# Designing a minibinder for phosphohistidine phosphatase SixA

The target is phosphohistidine phosphatase SixA from a candidate division Zixibacteria bacterium.

Target sequence: MRFYIVRHAQAKSKEEDPERPLTEIGRQEIKQTGSLAAEREMKNVTKIFHSGKARAKETAELLAEHTNPDIKPEEAQGLQPKDDPKHWVDRLKNGEFAGDVAVVGHLPHVARLATHLLCKNADEDFFDPHGASIFCLEQDEDKKWLLKWMITPETT

Starting binder: MSLLEQARELFEELVEAVGKEPGPEEYLKILEQAYRDVVELYRSGLPDMAGQHNAVIRVAEKYKDSLEVFKLSFKLIEVIAKLEDEIWRRLRQ

Co-folded model of the target and the binder:
């Protein structure tokens, strides 16, 4: 099973637009990382969740378009910037999903979630991925999470 | 500074930090081998560095109570992932 952790793409500031939609730069960032991820097997994703914030929802919609356009992204609990990463750690541990899953969220939560999965309940946020970055985690037969790859727009 | 040079510096800092921890010998060998593999893979244009990401994660997990080791490990993981991604992008050309 693969689990994809995505930081929403660049969004407008609250001063520019209180709904904070994606900037044009942000839309191009996620199209680019999504297309690269599709070539690295993210076409097999079966569900894409987001926090419900405009910037995460728009990122999830563009991600679906470039990985598996049959998916309609869904809002889910536990993906807000300050949410406890244990919520999603527990959902994954309980074997809730049959196929590959993606979540689109925010810093610091996405960094804390990655470190919890990779380092057995560590809770740090030193990982500071650029917006639109995609982490591919893969679970081995012993239920240990491994980092398969990471894609960032900074390398384009 | 190049991504490869950034990786080298982070490997050196991490080796120094791990060397201060209890029982470091196994993990210093892991880091030494991971660095050699990253350099070889990058210079050979071979993109799969998952083994090297996960070697550094093993170090981070062992010493997760050391803030310095944990922070350096995740900075290094990010740089290694960027090196891998750079190779993948070249292969699309």

All structures here are predictions, and every effect on binding is judged from a computed interface rather than measured.

## Design 1

What does Lys71Arg do to the starting binder?

Result: Predicted binding is essentially unchanged. Either side chain, on the binder's fourth helix, rests against target Phe126, so the starting binder stays.

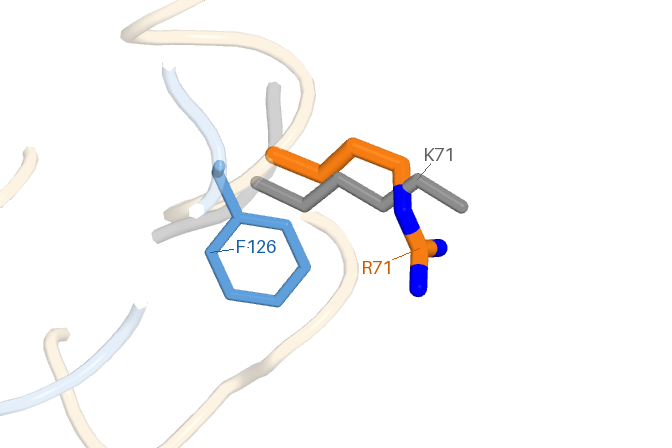
Lys71Arg beside target Phe126, with the old side chain gray, the new one orange and target residues blue. The close-ups each come from a single predicted structure, whose polar contacts are dashed; the text counts only contacts that most of the models share.

## Design 2

How does His53Phe/Phe70Lys/Glu78Ile/Arg89Leu compare with the start?

Result: It is predicted to boost binding. On the third helix, Phe53 keeps histidine's contact with target Leu147 and adds Lys148. Lys70 trades some of phenylalanine's packing for a salt bridge to target Glu124. Ile78 leaves target Phe127 but offers Met150 a nonpolar neighbor, while Leu89 loses arginine's hydrogen bond to the target's Thr152 backbone. No single replacement can be credited, and all four carry forward.

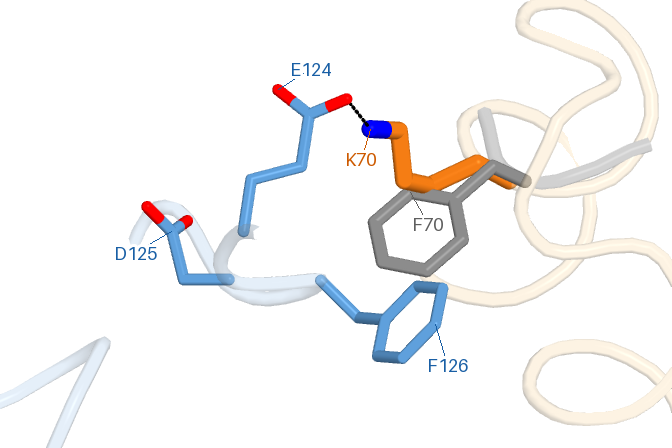
Phe70Lys near target Glu124 and Phe126, with the old binder overlaid on the new pose.

## Design 3

Does Ile57Leu make a difference?

Result: Binding is predicted to hold steady. Isoleucine on the third helix meets target Leu118 and Leu147, and leucine also reaches Cys119, Phe126 and Phe127. This hydrophobic patch seems to accept either shape. Ile57 stays.

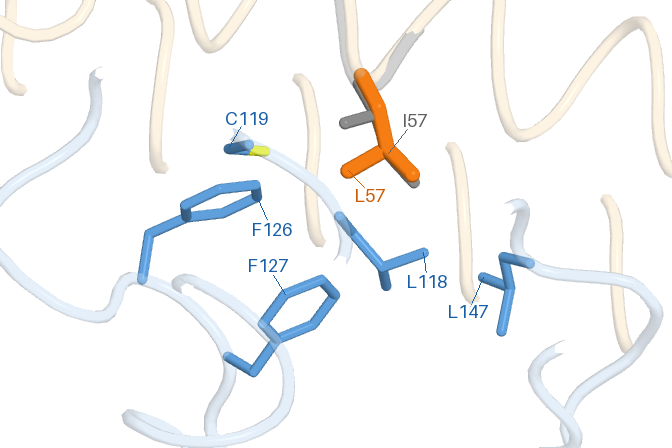
Ile57Leu among target Leu118, Cys119, Phe126, Phe127 and Leu147.

## Design 4

What follows from Ala60Leu/Lys64Phe/Phe74Asn/Trp88Tyr?

Result: The set is predicted to diminish binding sharply. The original residues touch target Phe126 (Ala60), Asn121 (Lys64), Phe127, Asp128 and Met150 (Phe74), and Arg40 (Trp88). Polar asparagine may suit Phe74's largely hydrophobic site poorly, but the variant cannot be placed reliably enough to tell.

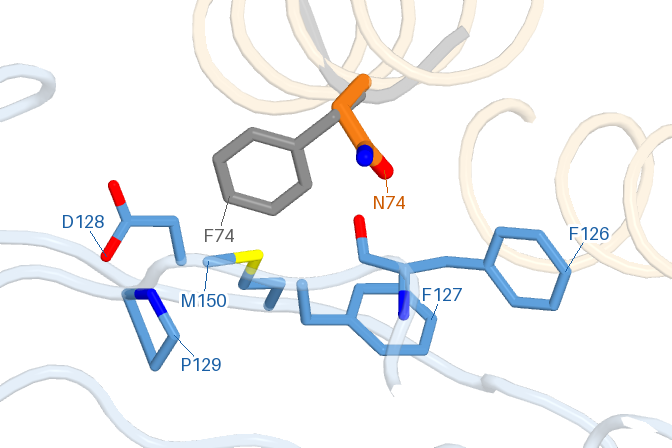
Phe74Asn near target Phe127 and Met150, with the variant overlaid on the earlier pose.

## Design 5

How does Ala60Leu/Lys64Arg/Phe74Tyr/Asp85Pro fare?

Result: It is expected to diminish binding greatly. Leu60 still touches target Phe126, and Arg64 moves there from Asn121. Tyr74 hydrogen-bonds to the target's Asp128 backbone but leaves Met150. Pro85 gives up the salt bridge to target Arg40 and may distort the fourth helix, though its share of the loss is unknown.

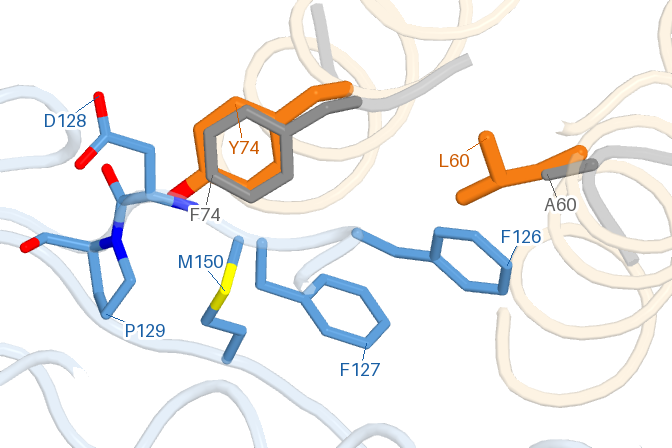
Phe74Tyr and Ala60Leu near target Phe126, Phe127, Asp128 and Met150.

## Design 6

What happens with the reversal Lys70Phe?

Result: Predicted binding is about level with the best design so far. The ring lies against target Thr115, Cys119, Ala122 and Glu124, perhaps making up for the lost Glu124 salt bridge. This suggests that Design 2 owes its gain mainly to its other replacements. Lys70 stays.

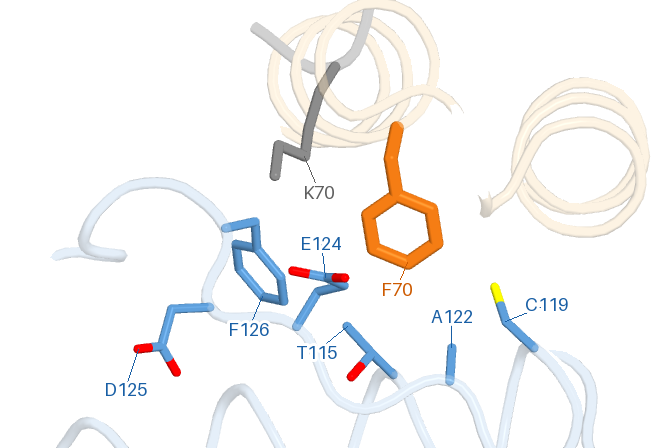
Lys70Phe near target Thr115, Cys119, Ala122, Glu124 and Phe126.

## Design 7

What is the effect of Ala50Arg/Glu61Arg/Phe74Tyr/Lys82Phe?

Result: These replacements are predicted to diminish binding severely. Arginines take over positions beside target Lys148 and Lys120, where like charges could repel. Phe74's site and Lys82's contact with target Glu154 are altered too. With no dependable model of the complex, the cause remains open.

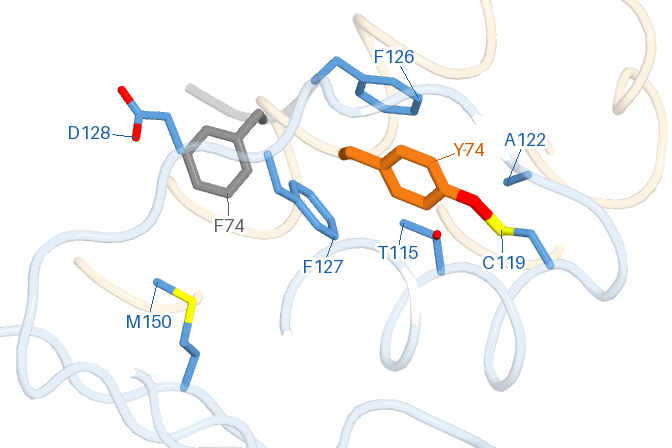
Phe74Tyr with target Phe126, Phe127, Asp128 and Met150.

## Design 8

What comes of shortening a side chain with Glu61Asp?

Result: This replacement is predicted to boost binding. Glutamate, late in the third helix, touches target Cys119 and Lys120 and hydrogen-bonds to the Lys120 backbone. Aspartate keeps these contacts and adds hydrogen bonds to the backbone of Asn121 and Ala122. The shorter reach probably seats the carboxylate better against this loop's amide groups. Asp61 carries forward, making this the best design so far.

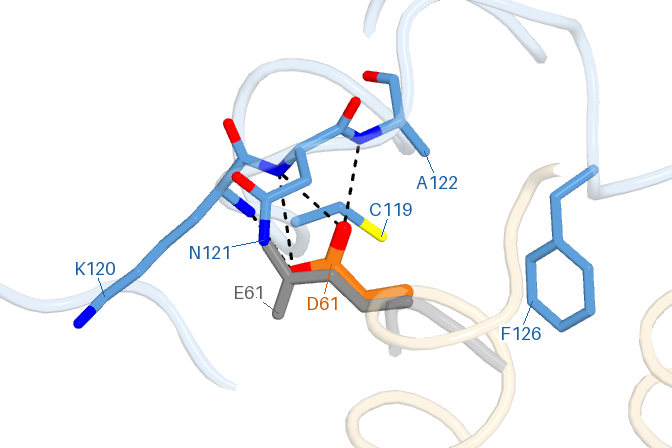
Glu61Asp beside target Cys119, Lys120, Asn121 and Ala122.

## Design 9

How does Asn54Phe/Asp61Glu/Lys64Ile/Ile77Phe compare?

Result: It is predicted to diminish binding substantially. Phe54 cannot make asparagine's hydrogen bond to the target's Leu147 backbone, and Glu61 and Ile64 lose hold of the target loop around Asn121. Phe77 moves from target Phe126 to Leu147 as the binder shifts. Added hydrophobic contact apparently fails to replace the polar anchors.

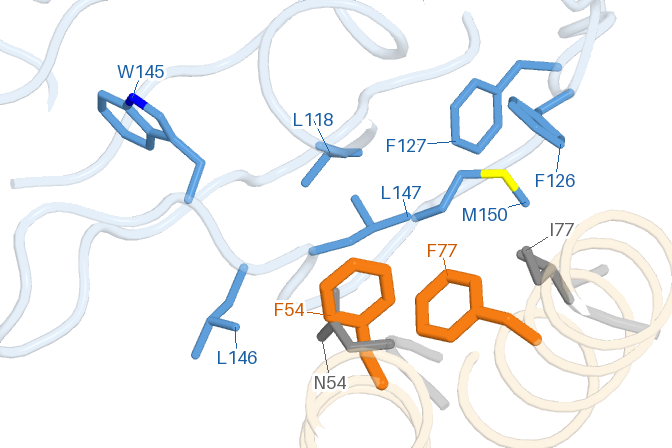
Asn54Phe and Ile77Phe near target Leu118, Phe126, Leu146 and Leu147.

## Design 10

What does Trp88Asp do?

Result: On its own, it is predicted to diminish binding greatly. Tryptophan, near the end of the fourth helix, lies against target Arg40. Aspartate forms a salt bridge there and touches Leu36, yet the binder shifts and its Asp48 loses a salt bridge to target Lys148. Arg40, already paired with binder Asp85, seems better served by a broad ring than by another charge.

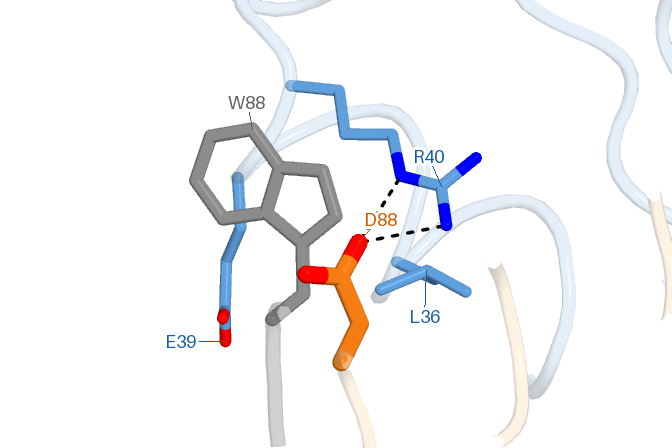
Trp88Asp beside target Leu36, Glu39 and Arg40.

## Design 11

What about Lys70Leu?

Result: Leucine is predicted to diminish binding. It touches target Glu124 but loses the salt bridge and the Phe126 contact, and the binder shifts. It plausibly offers neither lysine's charge nor phenylalanine's broad surface.

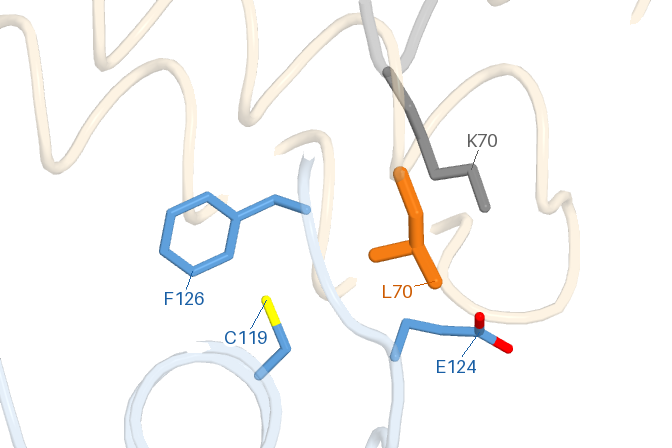
Lys70Leu near target Cys119, Glu124 and Phe126.

## Design 12

How does Arg92Tyr affect the interface?

Result: The replacement is predicted to diminish binding markedly. Arginine at the binder's C-terminal end forms a salt bridge with Glu39 on a target helix, which tyrosine only grazes. The charge pair probably secures this edge of the interface.

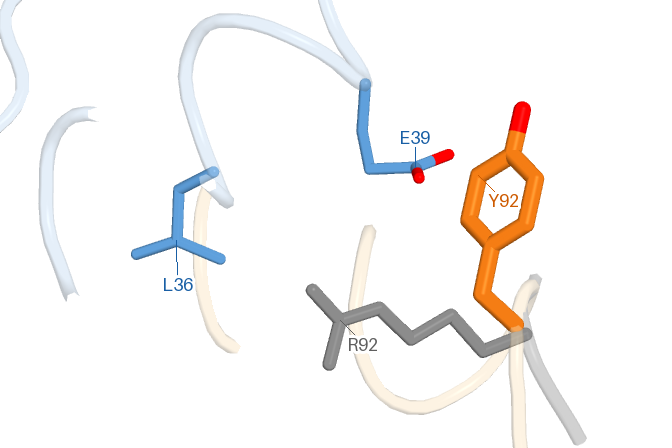
Arg92Tyr near target Leu36 and Glu39.

## Design 13

What follows from Arg36Lys/Asp61Lys/Lys70Gln/Phe74Leu?

Result: Together they are predicted to diminish binding steeply. Binder position 36 makes no lasting target contact either way. Lys61 bonds to the target's Cys119 backbone instead of Lys120 through Ala122, Gln70 loses the bridge to target Glu124, and Leu74 no longer reaches target Asp128, Pro129 or Met150. Any of these losses could contribute.

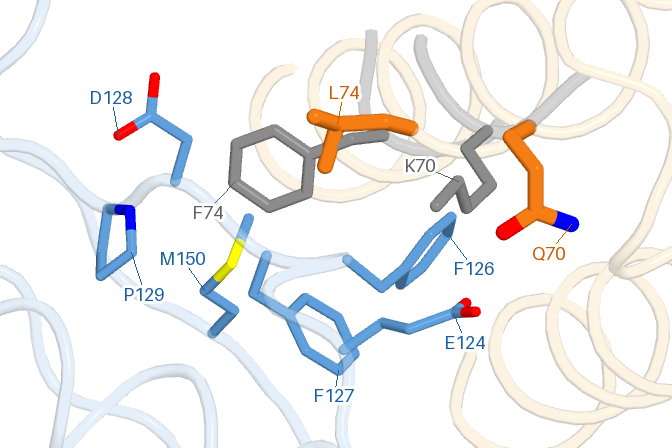
Phe74Leu and Lys70Gln near target Glu124, Phe126, Phe127 and Met150.

## Design 14

What does the bulkier Ala50Trp bring?

Result: It is expected to diminish binding. Alanine on the third helix touches target Lys148. Tryptophan adds Leu146, but the bridge from binder Asp48 to Lys148 disappears, as does binder Phe74's contact with target Met150. The large ring may disturb the surrounding fit.

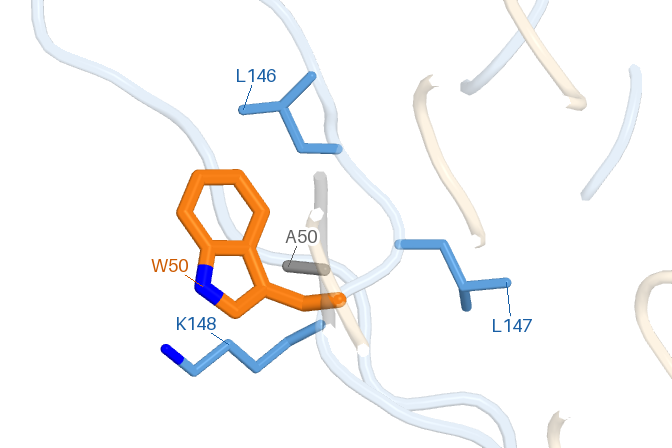
Ala50Trp beside target Leu146, Leu147 and Lys148.

## Design 15

How does Ala50Leu/Lys64Asn/Phe74Tyr/Ala81Glu fare?

Result: This combination is predicted to diminish binding heavily. The binder settles in a different pose: Leu50 leaves target Lys148, Asn64 leaves Asn121 and Ala122, and Tyr74 moves toward Leu118 and Leu147. Glu81 puts a charge against nonpolar target Met150, where alanine sat. The rearrangement obscures which replacement matters most.

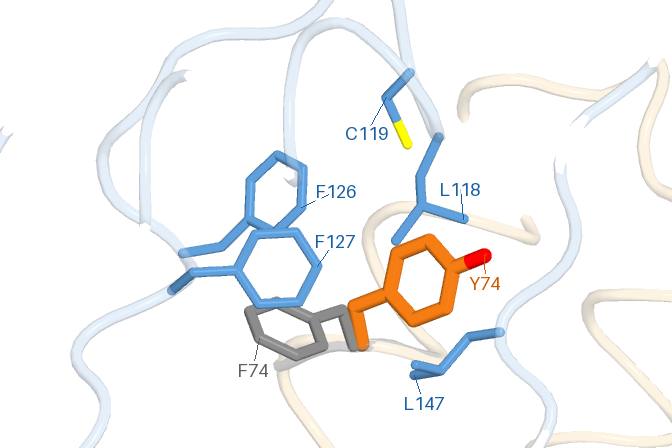
Phe74Tyr near target Leu118, Phe126, Phe127 and Leu147, with the old binder overlaid on the new pose.

## Design 16

What is the effect of Phe53His/Lys70Glu/Asp85Lys/Arg92Gln?

Result: The set is predicted to diminish binding. His53 keeps target Leu147 but loses Lys148 and Trp149. The other replacements remove salt bridges to target Glu124, Arg40 and Glu39, and the binder shifts. New hydrogen bonds, from Lys85 to target Gln32 and the Thr152 and Pro153 backbone and from Gln92 to Glu39, seem not to compensate.

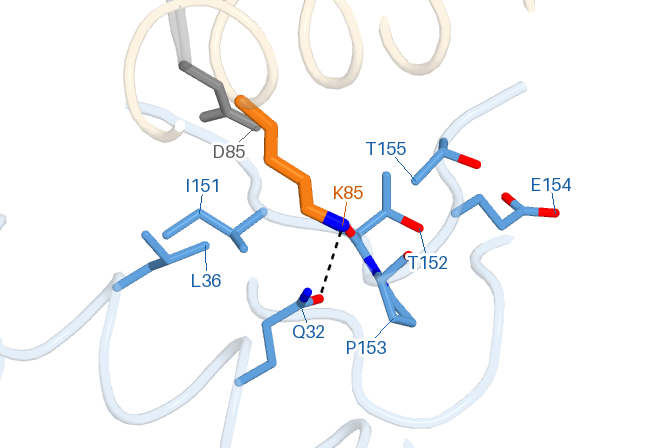
Asp85Lys near target Gln32, Leu36, Thr152 and Pro153.

## Design 17

What comes of Ala50Gln/Asp61Gln/Phe74Leu/Trp88Phe?

Result: It is predicted to diminish binding by a wide margin. Gln50 and Phe88 retain their target partners, Lys148 and Arg40. However, Gln61 loses aspartate's hydrogen bonds to the target backbone, and Leu74 reaches only target Phe126 and Phe127. These losses are plausible causes, though neither is isolated.

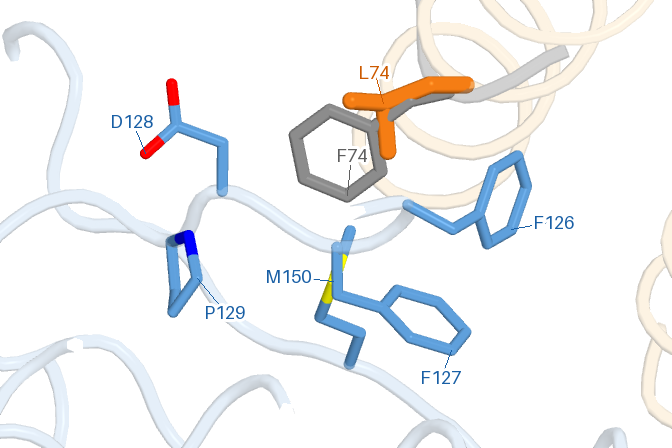
Phe74Leu beside target Phe126, Phe127, Asp128, Pro129 and Met150.

## What this target wants from a binder

The best overall is Design 8, His53Phe/Glu61Asp/Phe70Lys/Glu78Ile/Arg89Leu, which is predicted to boost binding greatly over the start, with a confidently modelled interface.

Final binder: MSLLEQARELFEELVEAVGKEPGPEEYLKILEQAYRDVVELYRSGLPDMAGQFNAVIRVADKYKDSLEVKKLSFKLIIVIAKLEDEIWLRLRQ

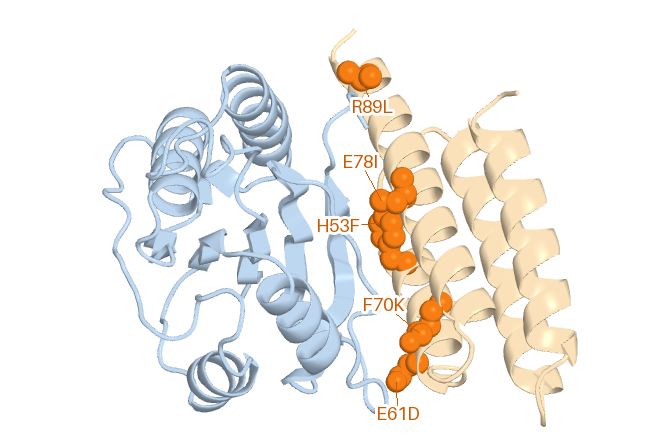
The final complex, with the target pale blue, the binder pale orange and side chains that differ from the start as orange spheres.

At the center, the predictions favor hydrophobic binder residues against target Leu118, Phe126, Phe127, Leu147 and Met150: Phe53, isoleucine or leucine at 57, Phe74 and Ile78. Every design replacing Phe74 fares far worse, although each carries other replacements too.

Around that center, they favor a short aspartate at binder position 61 for the target's Lys120 to Ala122 backbone, Trp88 against target Arg40, and Arg92 paired with target Glu39. Position 70 accepts lysine or phenylalanine near target Glu124. Binder Asn54 bonds to the target's Leu147 backbone, and Asp48 and Asp85 pair with target Lys148 and Arg40, though none of these is tested alone.

The predictions argue against tryptophan at binder position 50, leucine at 70, aspartate at 88 and tyrosine at 92. An added contact or salt bridge is no guarantee of improvement when the fit around it is disturbed.